# Reshaping a minibinder for an Ignicoccus ArsR regulator

The target was an ArsR family transcriptional regulator from Ignicoccus, or possibly one domain of it: MGTDKTRTWRSRPLAFMIYNLITAKGSVKLSELQESLSYVPPFKDAGISKTELLKALMYLELNGLVHVRRDRSDYIITLLEKAPSQS

The starting design was a 93-residue helical minibinder: MSEKKLRRIAKKVRDIALEDVDDYYGLLIVAKMFEKLAKLAKKLGKPASNLTSRFKEYAEMYKEEAKKAAKKGKPPKNVDEVEKPYKKIKKAA

Backbone model:
């Protein structure tokens, strides 16, 4: 993992990691996601900003994998499963 | 124009912004791209209504990033790499 640059290196690997966390829970708040990621070694030292999370979530949202909506001062992210998941 | 096409265009804008752009001129253009996408989503109406607010939020986010880059005094790197995609999106409006 690169530690020298903080923004663009993480767009797709971060989105994958976030997606895995969301699939385990089905629905999360952005603040909960930020907290969960703060325990993961790549982010433990520097943390991860709300802005960086939203950028990663944008990738998932635009691919139809999650739905993101604003809820007052937070965001609610819900798993969407583009493929037929209800059977 | 469909919601699916709109999402595809927005994904390209995001990819360009995250992979190629970290200067204030480029980030400001990305913000304008998302403002145009918000207008397109608004024209679509109800199937894209959530996207309108989401694109506006992304536009504000990139404006904030542009302000941070401006404070660092970073000169523009390659205006053509951002201007070309912006012109395409502008025409789609």

The binder's first and third helices lay against a mostly helical site. There the target offered a hydrophobic patch of Met58, Tyr59 and Leu62, bordered by polar residues including Thr51, Lys55, Glu61 and Asn63. All structures and outcomes here are a model's predictions, plausible but untested by experiment.

## Step 1: D15N + L18Y

D15N + L18Y, both in helix 1, was predicted to stabilize the complex and became the current lead. The binder's Tyr18 kept leucine's contacts with target Ser11 and Lys55 and added a hydrogen bond to target Glu52, something a leucine side chain cannot do. Binder Asn15 only grazed the target, though neither swap was tested alone.

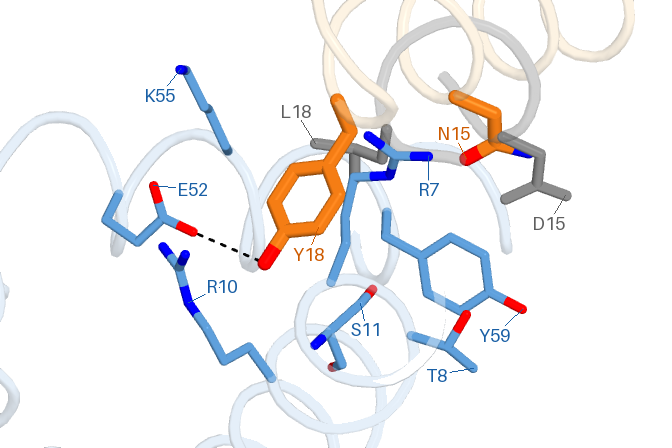
L18Y and D15N near target Ser11, Glu52, Lys55 and Tyr59, with old side chains gray, new ones orange and target residues blue. Here and below, any dashes link polar atoms that lie close in one sampled model; the discussion ignores those that don't recur across predictions.

## Step 2: R7K + E65K

With R7K + E65K came a large predicted destabilization, so the lead stood. Binder Arg7 had hydrogen-bonded to the target backbone at Glu61 and Leu62, and binder Glu65 to target Thr51. The variant could not be placed reliably, leaving the cause uncertain.

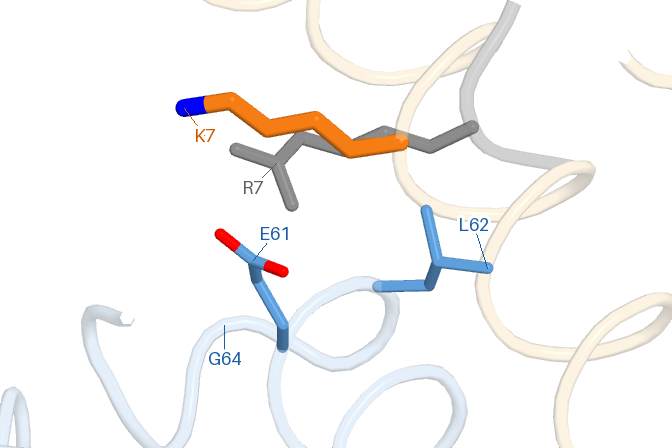
R7K laid onto the earlier pose, beside target Glu61, Leu62 and Gly64.

## Step 3: R14H + E57D + E65R

R14H + E57D + E65R was predicted to destabilize the complex severely and was discarded. All three original residues had made hydrogen bonds, to the target's Lys55 backbone, Tyr75 and Thr51 respectively. Without a trustworthy arrangement for the variant, no single swap could be blamed.

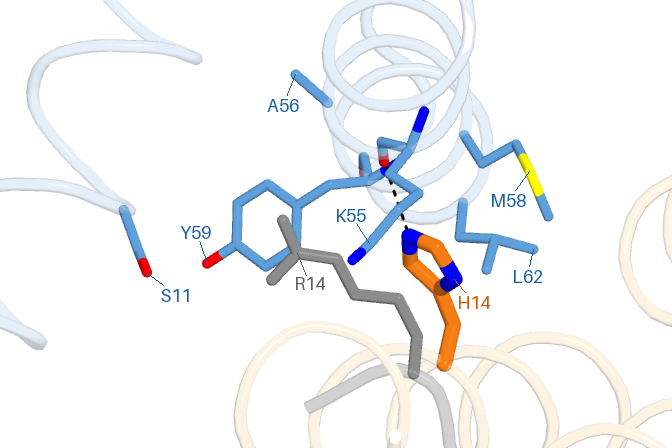
R14H near target Lys55, Met58 and Tyr59.

## Step 4: R14G + K74I

The model predicted that R14G + K74I would stabilize the complex, and both swaps were kept. Glycine gave up arginine's backbone hydrogen bond and its packing against target Met58 and Tyr59, while binder loop position 74 stayed out of contact.

Removing the long side chain may have let helix 1 settle differently. Binder Asn15 took over from Lys11 in hydrogen-bonding to target Asn63, and binder Tyr18 reached target Ala15, although the binder's Arg7 and Ala10 lost contacts.

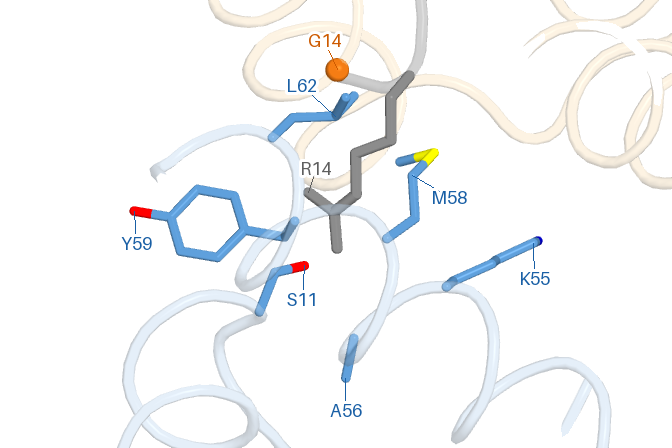
R14G facing target Met58, Tyr59 and Leu62.

## Step 5: A10V + E65R

A10V + E65R destabilized the modelled complex and was dropped. Binder Val10 rested against target Leu62, but binder Arg65 replaced a salt bridge to target Lys55 with two neighboring positive charges. That repulsion probably mattered, and the binder's Met61 and Tyr62 also lost their hold on the same lysine.

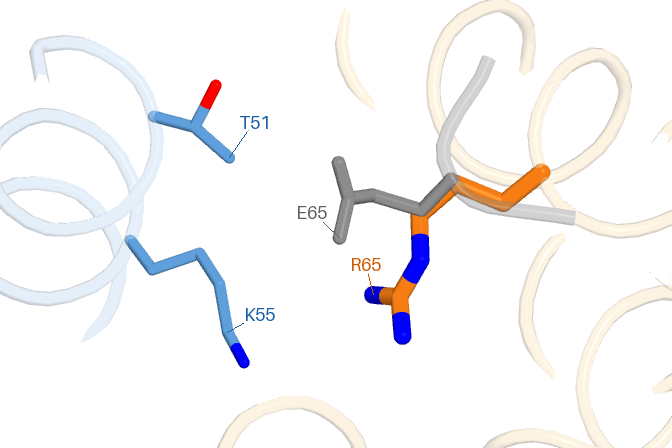
E65R beside target Thr51 and Lys55.

## Step 6: A17R + E19N + E65Q

For A17R + E19N + E65Q, the prediction was a strongly destabilized complex, and the lead was retained. The swaps removed the acids that paired with target Arg12 and Lys55 and put a bulky cation near target Met58. Any of these could have hurt, but no dependable binding geometry emerged.

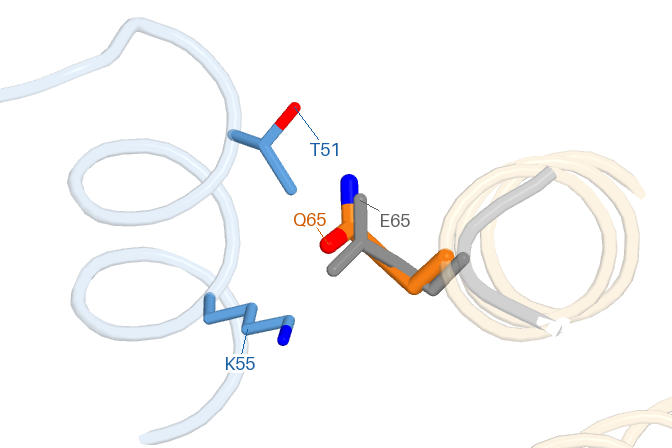
E65Q overlaid on the earlier pose, with target Thr51 and Lys55.

## Step 7: Y18H + K68M

Y18H + K68M was predicted to destabilize the complex and went no further. The smaller histidine still met target Ser11 and Lys55, but lost tyrosine's reach to target Ala15, Ala56 and Tyr59. The binder shifted, and its Asn15 let go of target Asn63. Since binder Lys68 had hardly engaged the target, the ring change seemed the likelier cause.

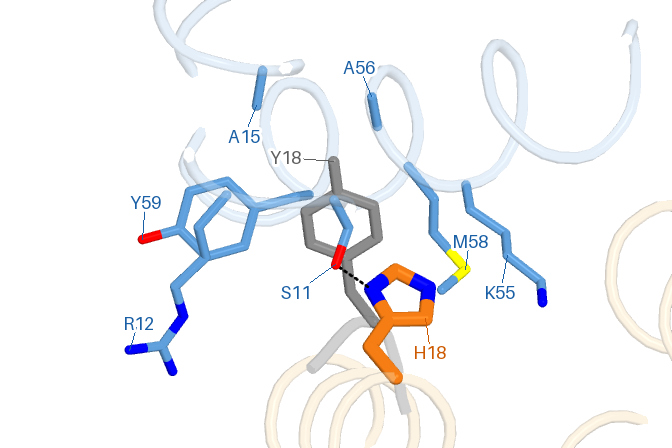
Y18H among target Ser11, Ala15, Lys55, Ala56 and Tyr59.

## Step 8: E19D + E57L

Predicted stability was essentially unchanged by E19D + E57L, so the lead stayed. Binder Asp19, though shorter, preserved the salt bridge to target Arg12. Binder Leu57 leaned on target Tyr75 without glutamate's hydrogen bond, suggesting that bond was dispensable.

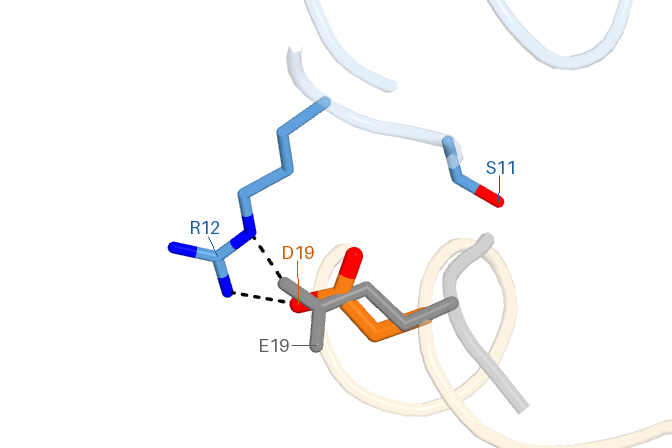
E19D next to target Ser11 and Arg12.

## Step 9: E57L + E65R

The pair E57L + E65R was predicted to destabilize the complex and was set aside. Binder Leu57 only brushed target Tyr75, and binder Arg65 again brought a positive charge close to target Lys55. Because E57L had been tolerated in step 8, the charge reversal was the stronger suspect.

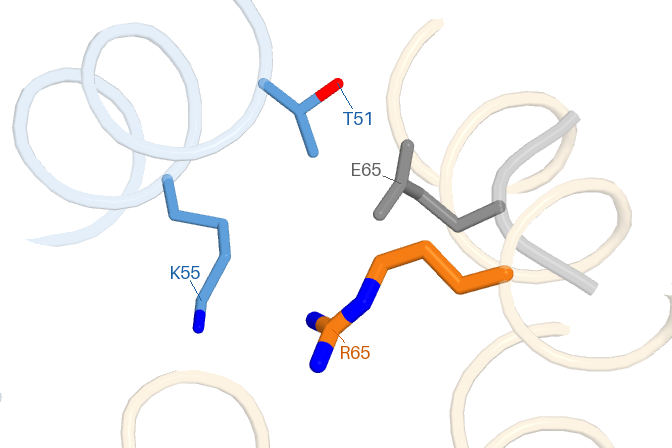
E65R with target Thr51 and Lys55.

## Step 10: E57M + Y58K

E57M + Y58K, in helix 3, sharply destabilized the predicted complex and was rejected. Binder Tyr58 had covered target Met58 and hydrogen-bonded to target Glu61. A charged lysine would plausibly suit that greasy spot poorly, though the model found no convincing placement to confirm it.

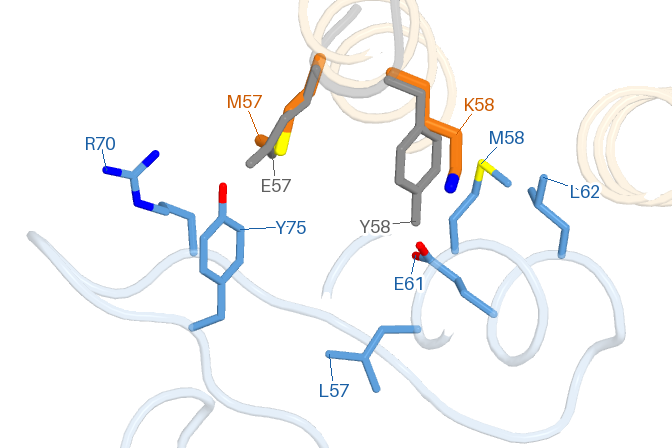
Y58K and E57M laid onto the earlier pose, near target Met58, Glu61 and Tyr75.

## Step 11: E19F + G26S

E19F + G26S was predicted to stabilize the complex, giving a new lead. Binder position 19 traded its salt bridge to target Arg12 for aromatic packing against target Ser11 and Tyr59, and binder Ala17 closed onto target Met58. Binder Ser26, in helix 2, made no lasting contact, so the added packing probably outweighed the lost charge pair.

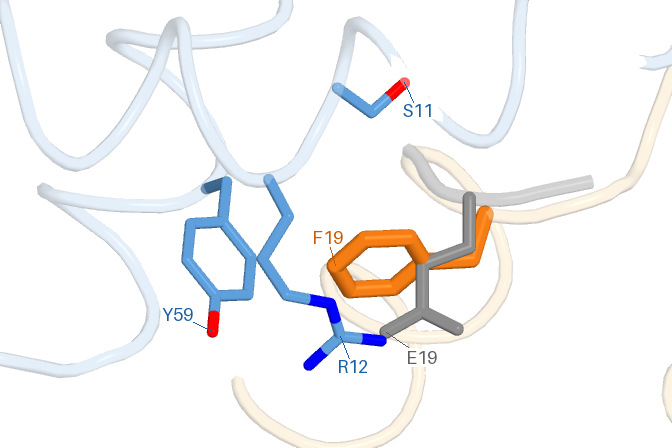
E19F beside target Ser11, Arg12 and Tyr59.

## Step 12: M61R + K72Q

A predicted destabilization followed M61R + K72Q, and neither swap was kept. Binder Met61 had lain against target Thr51 and Lys55, whereas arginine turned to target Leu54 and hydrogen-bonded to target Tyr75. Binder position 72 remained off the interface. Even a new salt bridge between binder Asp22 and target Arg10 apparently could not repay the lost methionine packing.

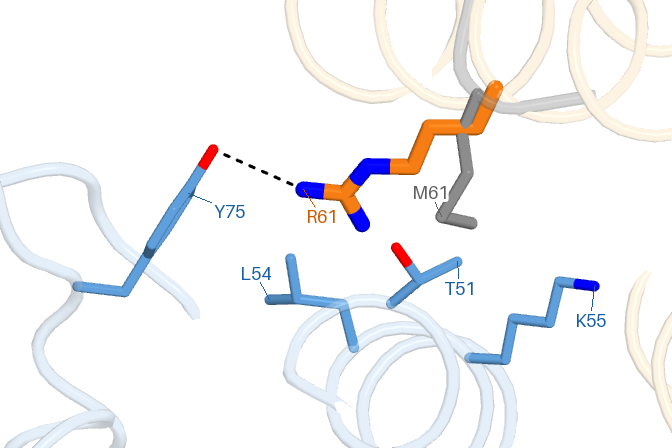
M61R among target Thr51, Leu54, Lys55 and Tyr75.

## Step 13: L44I + Y58F + E81K

Together, L44I + Y58F + E81K stabilized the modelled complex and became the current lead. Lacking a hydroxyl, binder Phe58 lost the hydrogen bond to target Glu61 but touched target Leu62 as well as Met58. The other swaps, in helices 2 and 4, made no steady contact but may have acted through the binder's fold.

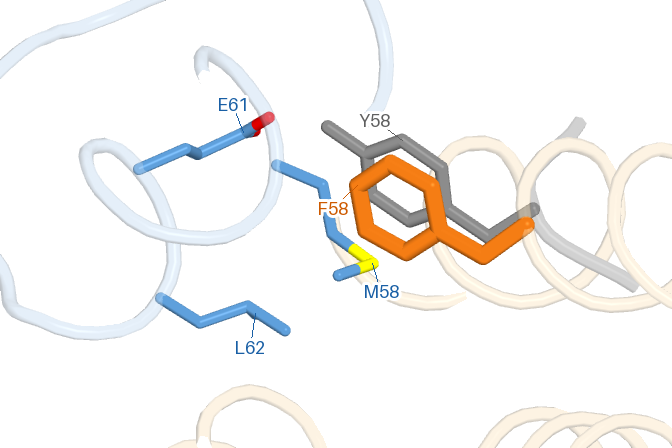
Y58F against target Met58, Glu61 and Leu62.

## Step 14: L27N + F58Y

L27N + F58Y was predicted to destabilize the complex, leaving the lead in place. Binder Tyr58 regained its bond to target Glu61 and lost contact with target Leu62. Binder position 27 was off the interface, but a polar asparagine there might have unsettled helix 2. The contacts alone did not explain the result.

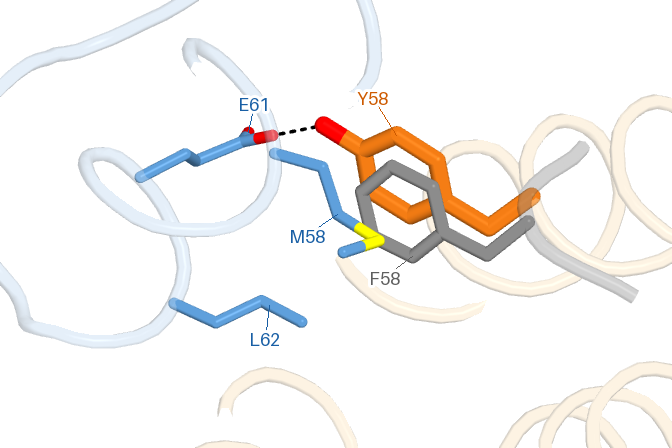
F58Y near target Met58, Glu61 and Leu62.

## Step 15: N15D + Y18L + F58Y

Restoring three starting residues with N15D + Y18L + F58Y destabilized the computed complex, so the lead held. Binder Asp15 lost the hydrogen bond to target Asn63, while binder Leu18 reached target Met58 but no longer Ser11, Ala15 or Ala56. Binder Tyr58 again bonded to target Glu61, which apparently did not offset the helix 1 losses.

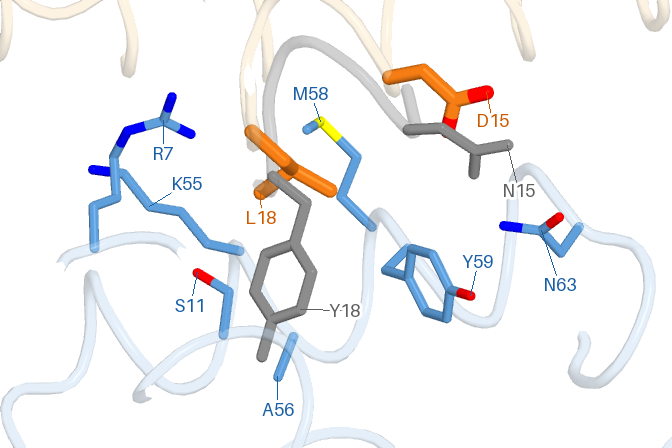
Y18L and N15D with target Ser11, Lys55, Tyr59 and Asn63.

## Step 16: F58Y + K63R

F58Y + K63R left predicted stability about the same and was not adopted. Binder position 63 made no steady contact, and tyrosine again exchanged packing on target Leu62 for a bond to target Glu61. The two rings therefore looked nearly interchangeable, suggesting that the accompanying swaps mattered more in steps 13 to 15.

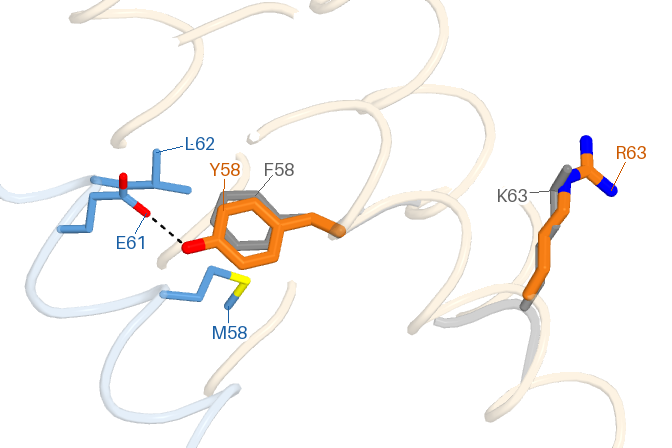
F58Y and K63R, shown with target Met58, Glu61 and Leu62.

## The final design

The best design came from step 13 and carried R14G + D15N + L18Y + E19F + G26S + L44I + Y58F + K74I + E81K. Its interface was modelled with confidence, and its complex was predicted to be far more stable than the starting one.

Its sequence was: MSEKKLRRIAKKVGNIAYFDVDDYYSLLIVAKMFEKLAKLAKKIGKPASNLTSRFKEFAEMYKEEAKKAAKKGIPPKNVDKVEKPYKKIKKAA

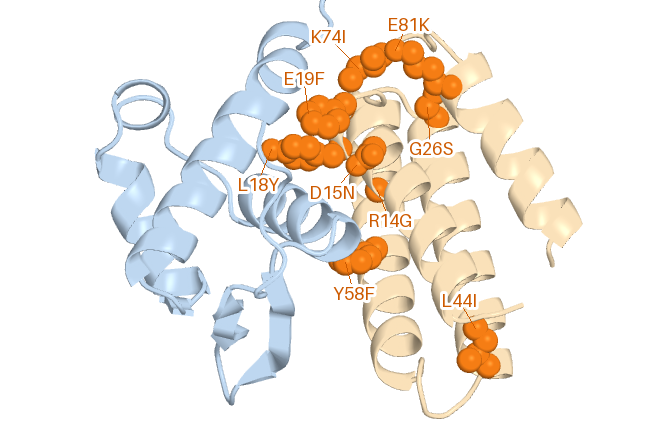
The final complex, with the target pale blue, the binder pale orange and side chains that differ from the start as orange spheres.

## What this target wants

On binder helix 1, the predictions favor tyrosine at 18, spanning target Ser11, Ala15, Lys55, Ala56 and Tyr59, and phenylalanine at 19, against target Ser11, Arg12 and Tyr59. They also favor asparagine at 15 to bond with target Asn63, alongside small residues at binder positions 14 and 17.

In the favored arrangement, binder Phe34 and Tyr62, with either phenylalanine or tyrosine at 58, cover the target's Met58 and Leu62 patch. Binder Met61 supplies a flexible, nonpolar contact with target Thr51, Leu54 and Lys55. Complementary charges flank this core: binder Arg54 pairs with target Glu61, and binder Glu65 with target Lys55.

The predictions argue most consistently against replacing binder Glu65, especially with a positive residue. They also disfavor a smaller side chain at binder position 18 and cations at 58 or 61, although each of these was tried only alongside other swaps.